# Editing a minibinder against a PaaI family thioesterase

The target was a PaaI family thioesterase from Acidimicrobiia.

Target sequence: MTRADEFALLDDETRARWMKFARPGTTLFPQLVGLVIEDVRVDYCRMRLPFRPELLQAGGIVHGGAIATILDSVMVPAVGAPLAREARFSTVDMQLQYLGAVRDEDIVAEGWVTRRGRTVSFCRSEATAEPSGKAVGAAMLTYHVAS

Starting binder sequence: HRRRRRIRIEEDEDDDGNKAVEVTVTDEDDGSSTTVVLWNDDNVLRMAIVYRDANGDDTVLKAANAYMPGITLADMRARALRLAS

Here is the predicted structure of the unmutated complex.
């Protein structure tokens, strides 16, 4: 049993739309960083940051900015996929914990909505190294959803 | 002239005992409002304060998380009412 099993499936059309990052023919920040979307469900998303040496900071571990990027970005499909197409939403707060260094492994993040309210959604994300399973980072995020 | 206010309070508790309170105080003269949203997530109190102006545009005034074991719905309601006032 995985964390993903706790979340309802999206309809096929919605899932297909949210399994890619941007309008066709564009490269935006998540693709530039190298993020890969692996699964999107109602209130849930999983992403991967494949290891490459360009992610390293001078001390030989993956840069904290890359870790922060996946912890934030993983929430976008989780928050957005259940919303109406015209809905707007944005991160208003992120509290981040760096739990362990990564030297040469992929980083896998899961993000999920813990409470979806009328105007505010409370969220969490966690990142682990793969294949070791080492804890890498965790975040609490708050999103505003505009009507 | 006195300003009329309408207060809306919504409360919820899930099967795990996590608690939610949402308090909205609306100015009846111009329709502006302040909403305080509280969510207890395993001993962490999550908070956001959202102001909606007379045109319906939202501004998030504050968001915060605090470790608060043992907080009750009554405590959360009182805090939300104070913050929304």
């Amino acid at each position: 049993m995985t964390r993903a099993d706790e979340f309802a499936l999206l309809d096929d059309e919605t899932r297909a739309r949210w399994m890619k990052f941007a309008r066709p023919g564009t490269t935006l920040f998540p693709q530039l960083v190298g993020l890969v979307i692996e699964d999107v469900r109602v209130d849930y998303c999983r992403m991967r940051l494949p290891f490459r040496p360009e992610l390293l900071q001078a001390g030989g571990i993956v840069h904290g900015g890359a870790i922060a990027t996946i912890l934030d970005s993983v929430m976008v499909p989780a928050v957005g996929a259940p919303l109406a197409r015209e809905a707007r939403f944005s991160t208003v707060d992120m509290q981040l914990q760096y739990l362990g260094a990564v030297r040469d492994e992929d980083i896998v993040a899961e993000g999920w909505v813990t409470r979806r309210g009328r105007t505010v959604s409370f969220c969490r994300s966690e990142a682990t190294a793969e294949p070791s399973g080492k804890a890498v980072g965790a975040a609490m995020l708050t999103y505003h959803v505009a009507s | 002239h006195r300003r009329r206010r309408r207060i809306r309070i919504e409360e919820d508790e899930d099967d795990d005992g996590n608690k939610a309170v949402e308090v909205t105080v609306t100015d009846e003269d111009d329709g502006s409002s302040t909403t305080v949203v509280l969510w207890n997530d395993d001993n962490v109190l999550r908070m956001a304060i959202v102001y909606r102006d007379a045109n319906g545009d939202d501004t998030v005034l504050k968001a915060a998380n605090a470790y608060m074991p043992g907080i009750t719905l009554a405590d959360m309601r009182a805090r939300a009412l104070r913050l929304a006032s």

All structures and binding effects described here came from computational prediction, and none was measured.

Step 1. Taken alone, the binder edit D58N was predicted to weaken binding relative to the starting design, which remained the parent sequence. On the binder's fifth strand, D58 had rested against target H144 and hydrogen-bonded to it, whereas asparagine only grazed target T119 and H144. The two side chains are similar in size, so the carboxylate was probably the better partner for this histidine.

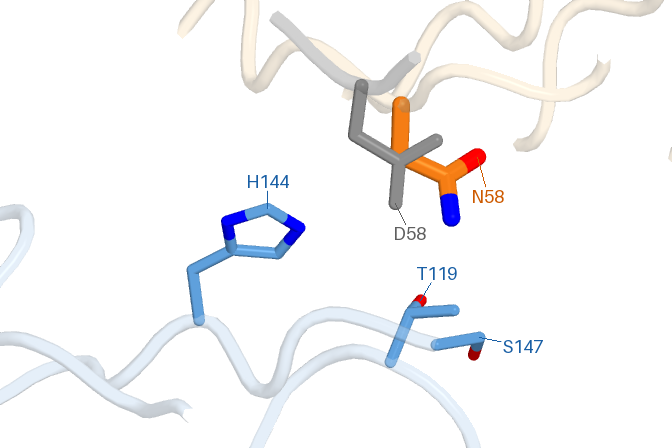
D58N beside target T119, H144 and S147, with the old side chain in gray, the new one in orange and target residues in blue. The close-ups each come from a single predicted structure, whose polar contacts are dashed; only those that persist from model to model count as bonds in the text.

Step 2. With R46K present, the binder's hold on the target was expected to loosen. From the fourth strand, R46 had lain against target F122 and M140 and hydrogen-bonded to the backbone of target C123 and L141. Lysine kept only the F122 contact. Positive charge apparently could not substitute for arginine's broad guanidinium group, which can donate hydrogen bonds in several directions.

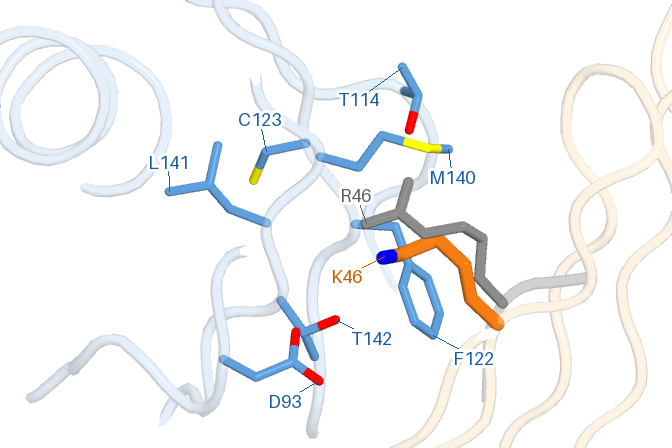
R46K among target residues including F122, C123, M140 and L141.

Step 3. Modeling suggested that the binder lost affinity upon E10W/A63P. On the first strand, tryptophan replaced E10's salt bridge to target R118 with packing against target R115. On the fifth, proline touched target D93 as alanine had. Proline lacks a backbone amide hydrogen and often disturbs strands, but the loss could not be assigned to either edit.

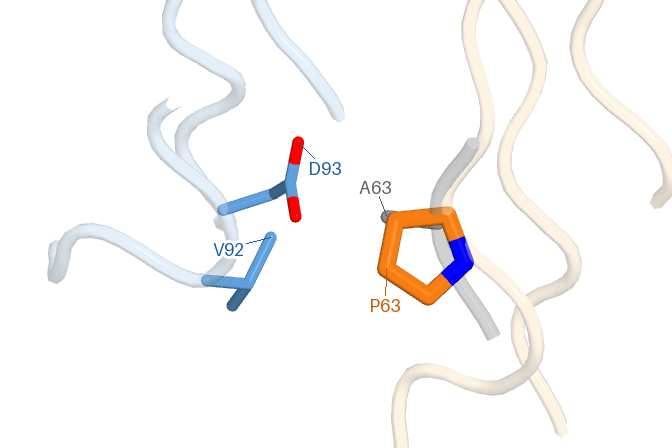
A63P beside target V92 and D93.

Step 4. In silico, D41T lowered affinity sharply. D41, on the binder's third strand, had formed a salt bridge with target R124, and the threonine variant could not be placed reliably on the target. A short, neutral side chain cannot supply that charge pair, which suggested that the bridge helped anchor the binder.

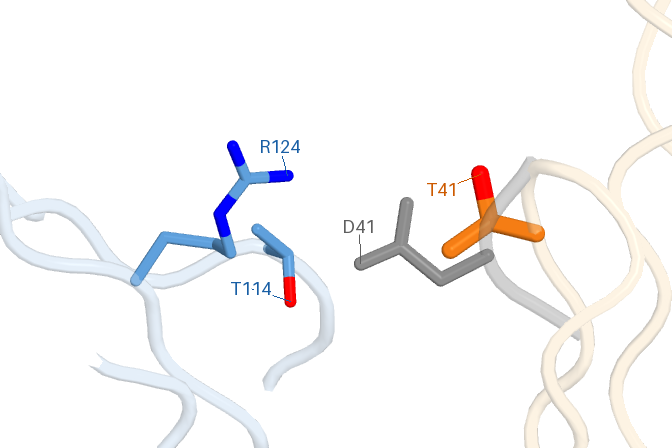
D41T with target T114 and R124.

Step 5. The E10T/M47F variant was predicted to bind about as tightly as the parent sequence and was not adopted. Threonine gave up the salt bridge to target R118, while binder position 47, on the fourth strand, only brushed target F122 with either side chain. The bridge looked dispensable, although one edit could have masked the other.

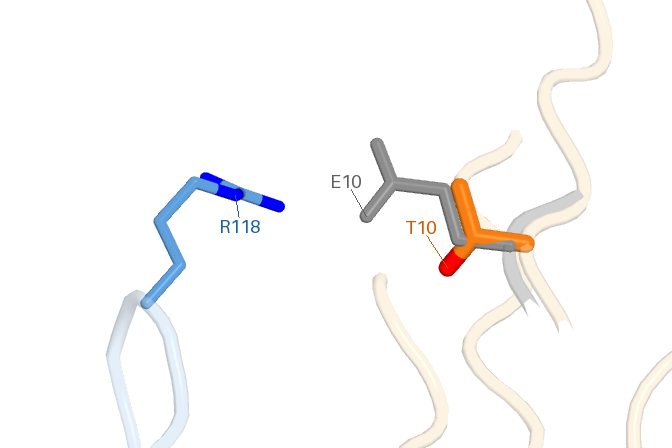
E10T near target R118.

Step 6. With A63Q in place, the binder's modeled grip stayed about the same, and the parent sequence was kept. Alanine had touched target D93; the longer glutamine also reached target V92 and T142 and hydrogen-bonded to the latter. The cost of immobilizing a flexible polar side chain and stripping away its water may have canceled those gains.

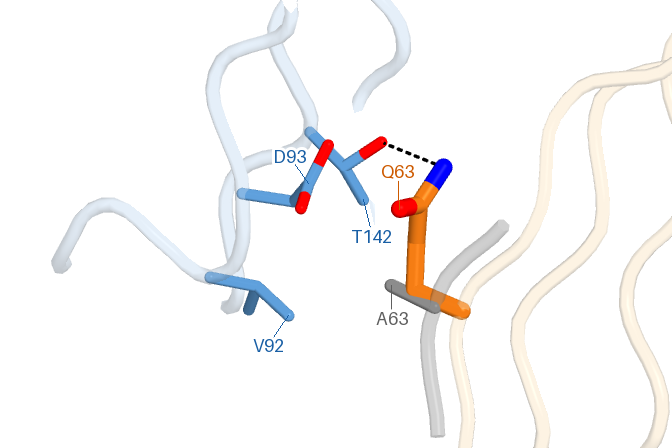
A63Q with target V92, D93 and T142.

Step 7. Modeling indicated that the binder roughly retained its affinity upon E10D, which was not carried forward. Aspartate kept the negative charge but, being shorter, made no lasting contact with target R118. This single edit supported the inference from step 5 that binder E10's salt bridge contributed little.

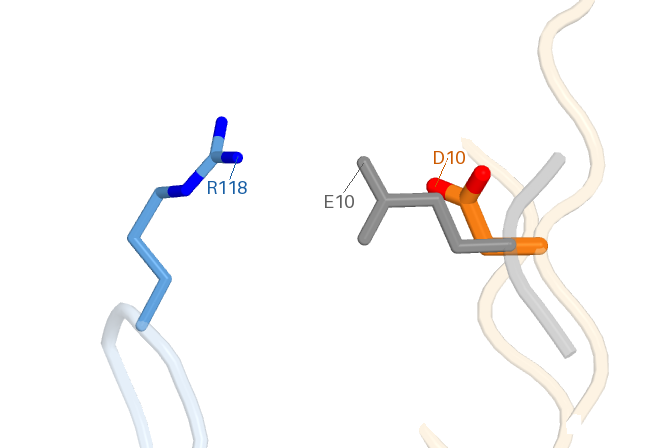
E10D near target R118.

Step 8. In silico, D41E raised affinity, and this variant became the parent sequence. Glutamate preserved the salt bridge to target R124 and added both packing and a hydrogen bond with target T114. Its extra methylene group probably gave the acid enough reach to engage a second partner without releasing the first.

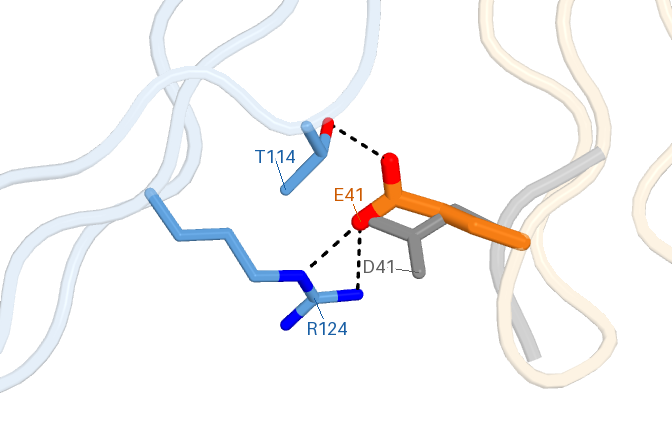
D41E with target T114 and R124.

Step 9. The D12A/N65V variant was predicted to bind far less tightly than the new parent sequence. Alanine removed the first-strand salt bridge from binder D12 to target R115. On the fifth strand, valine lost N65's hydrogen bond to target Q95 and its packing against target M140. Neither nonpolar side chain could reproduce the polar interaction it replaced, and either loss, or both, could have explained the drop.

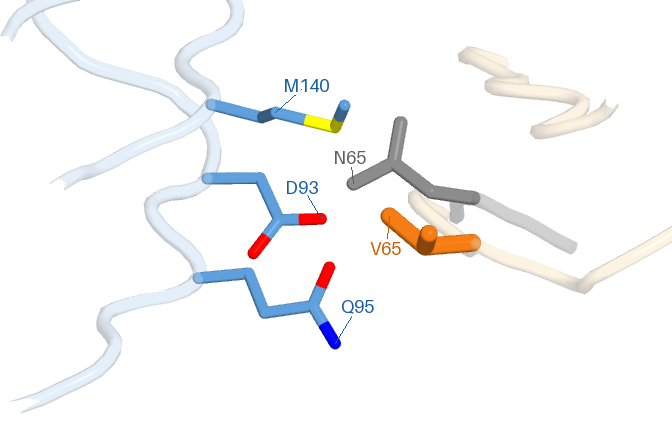
N65V with target D93, Q95 and M140.

Step 10. Once E41F was introduced, the binder's hold was expected to loosen greatly. Glutamate had engaged target T114 and R124, whereas the phenylalanine variant yielded no trustworthy binding arrangement. Together with steps 4 and 8, this suggested that binder position 41 needed an acid, for which neither a small polar group nor aromatic bulk could stand in.

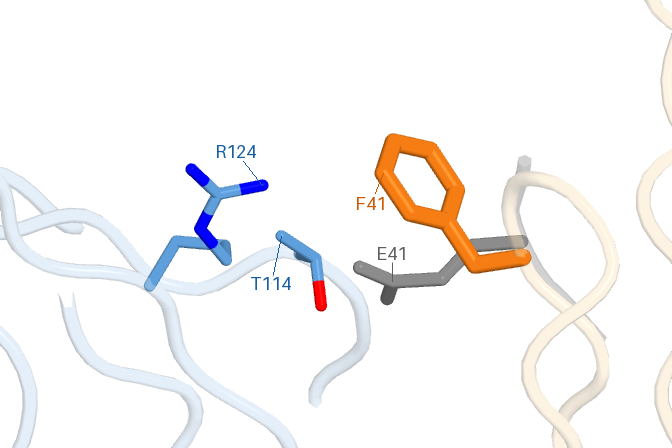
E41F with target T114 and R124.

Step 11. Modeling pointed to a large loss of affinity upon R46Y/A48G. These fourth-strand edits removed the arginine that bonded to the target backbone and the methyl group that touched target V120. The variant's placement was too uncertain for new contacts to be read. Step 2 made the arginine a plausible cause, but glycine could also have destabilized the strand.

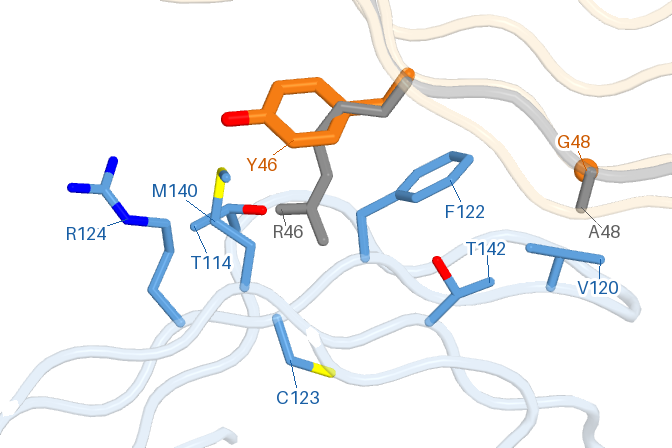
R46Y/A48G among target residues including V120, F122, C123 and M140.

Step 12. Computed affinity fell steeply with V44A/A48T. On the fourth strand, V44 had packed against target M140, which the smaller alanine scarcely reached, while threonine at binder position 48 still met target V120. Binder R46 also lost its hydrogen bond to the backbone of target C123. The pair may have shifted how this strand sat, though their separate effects were unknown.

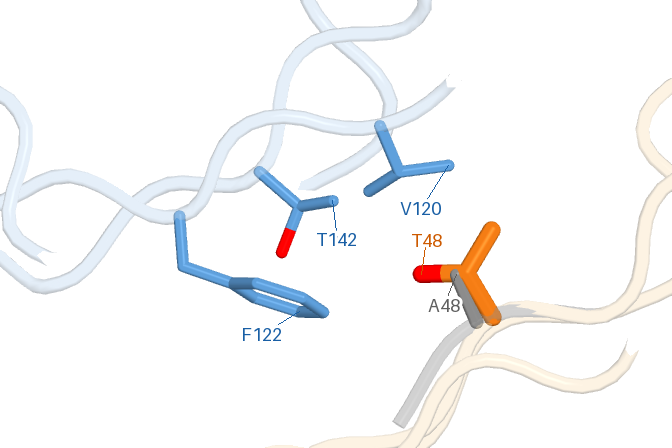
A48T with target V120, F122 and T142.

Step 13. The A20E/R52K variant was predicted to bind less tightly than the parent sequence. Glutamate on the second strand turned a marginal contact with target R115 into packing and a salt bridge. On the fourth, lysine lost R52's faint contacts with target T119 and S147. Elsewhere, binder W39 lost a hydrogen bond to target T114. The contacts did not clearly explain why the balance was unfavorable.

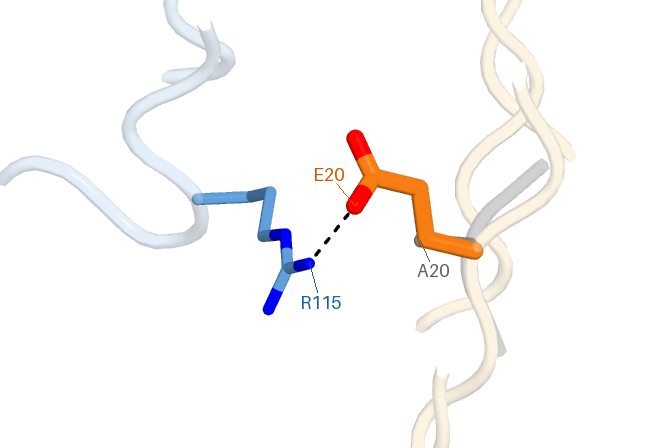
A20E beside target R115.

Step 14. With T35F/V37D present, the binder's modeled hold tightened, and both edits joined D41E in the parent sequence. On the third strand, T35 had made no persistent contact, but phenylalanine lay against target R118 and T119. Aspartate kept V37's contact with target F122 and added target V120, without forming a salt bridge. Binder E22 also gained packing against target R118 and a hydrogen bond to its backbone. Fuller coverage of this target loop plausibly helped, but neither edit was tried alone.

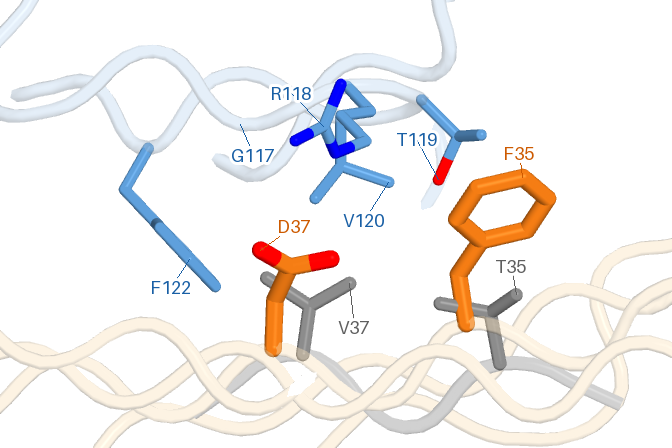
T35F/V37D with target G117, R118, T119, V120 and F122.

Step 15. Modeling suggested that the binder gave up affinity upon E22W. On the second strand, tryptophan still leaned on target R118 but lost glutamate's salt bridge and its hydrogen bond to that residue's backbone. Binder A20 and D37 also lost packing against target R115 and V120, respectively. A larger surface apparently did not make up for the missing polar interactions.

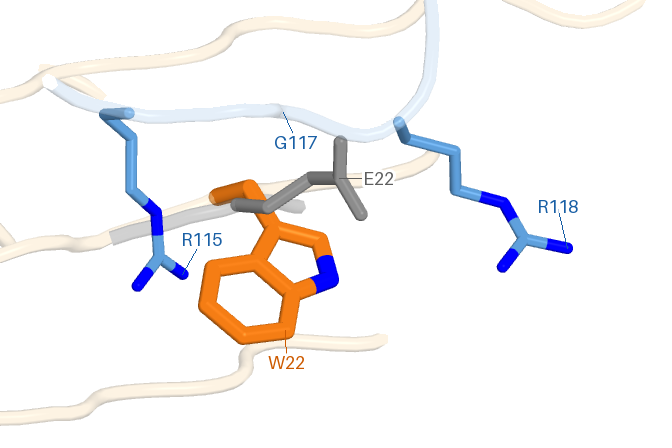
E22W with target R115, G117 and R118.

Step 16. In silico, W39F left affinity about unchanged, and the parent sequence kept tryptophan. From the third strand, phenylalanine covered the same target residues, T114, R115 and F122, but could not hydrogen-bond to T114. Aromatic packing therefore seemed to matter more here than the hydrogen bond.

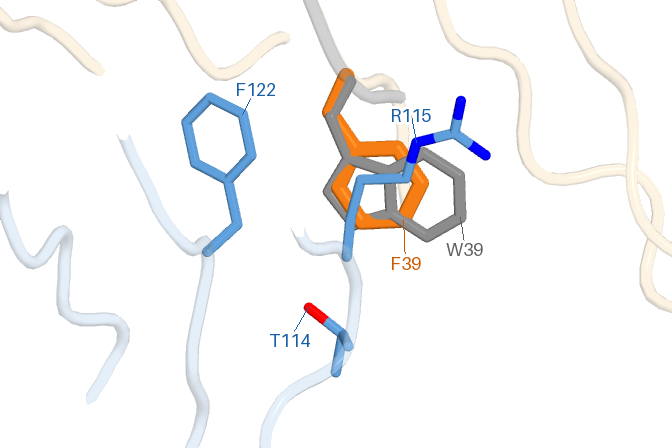
W39F with target T114, R115 and F122.

Step 17. The D12E/T24V variant was expected to bind about as well as the parent sequence and was set aside. Glutamate maintained the salt bridge to target R115, and binder position 24, on the second strand, remained at the fringe of target R118. Unlike position 41, binder position 12 showed no evident benefit from a longer acid, at least in this pairing.

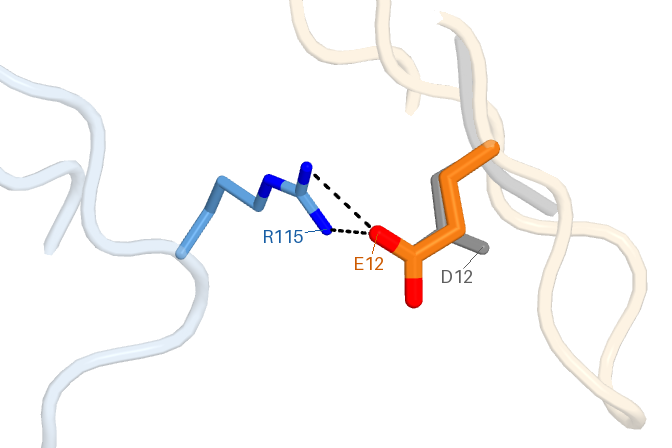
D12E beside target R115.

Step 18. With W39Y/R46Q in place, the binder's predicted grip weakened. Glutamine hydrogen-bonded to target T114 and R115 instead of the backbone of target C123 and L141, and no longer reached target M140. Tyrosine left target T114 and bonded to the backbone of target R118. Binder D37 gained a salt bridge, while binder E10 and D12 lost theirs. The outcome fitted the earlier replacements of R46, although tyrosine may have shared responsibility.

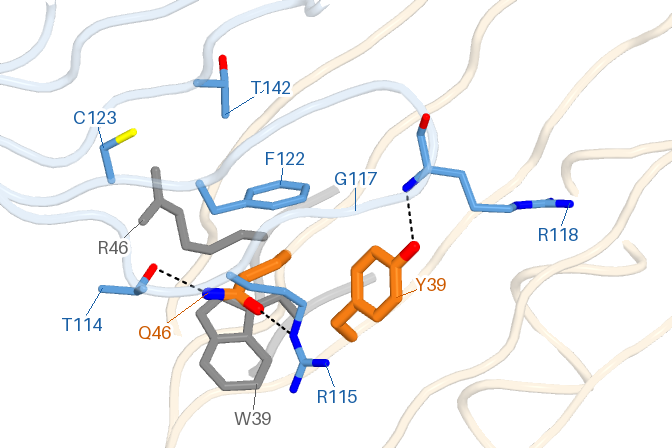
W39Y/R46Q among target residues including T114, R115, R118, F122 and C123.

Step 19. Modeling suggested that affinity stayed about level upon M47I, so the parent sequence stood. Isoleucine, like methionine, only skimmed target F122. Other contacts shifted, with binder E22 gaining a salt bridge to target R115 while losing its packing and backbone hydrogen bond at target R118. As in step 5, binder position 47 appeared tolerant of another hydrophobic side chain.

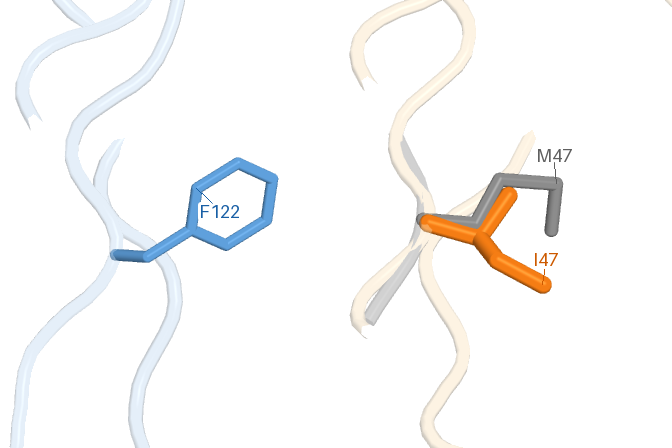
M47I near target F122.

The best design overall came from step 14 and carried T35F/V37D/D41E. It was predicted to bind far better than the starting design, and its interface was modeled with confidence.

Final binder sequence: HRRRRRIRIEEDEDDDGNKAVEVTVTDEDDGSSTFVDLWNEDNVLRMAIVYRDANGDDTVLKAANAYMPGITLADMRARALRLAS

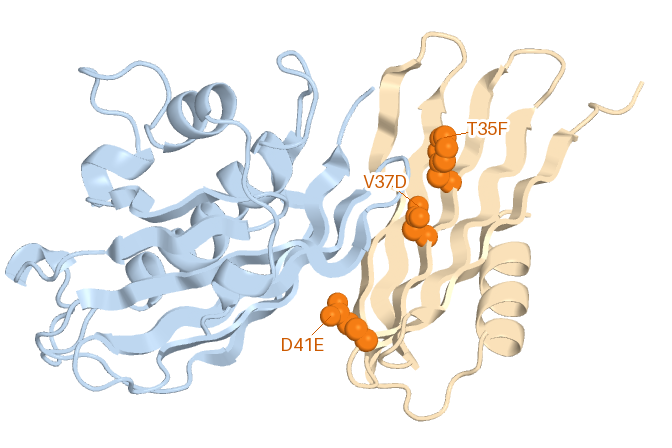
The whole final complex, with the target in pale blue, the binder in pale orange and the side chains that differ from the start as orange spheres.

For this target, the predictions favored a binder that set acids against the target's arginines and packed closely over target V120, F122 and M140. The clearest preferences were an acid at binder position 41, ideally glutamate reaching both target R124 and T114, and arginine at binder position 46, bonding to the target backbone. They also favored binder E22 against target R118 and binder D58 against target H144. Either tryptophan or phenylalanine served at binder position 39, and the binder pair F35 and D37 suited the target stretch from R118 to F122.

Paired edits gave less direct support for keeping an acid at binder position 12, valine at 44, alanine at 48 and asparagine at 65, while binder positions 10, 47 and 63 accepted some changes without gain. The predictions argued against replacing R46 or removing the charge at binder positions 22, 41 and 58, and more tentatively against putting proline or glycine into the contacting strands. Extra contacts alone did not reliably improve predicted affinity.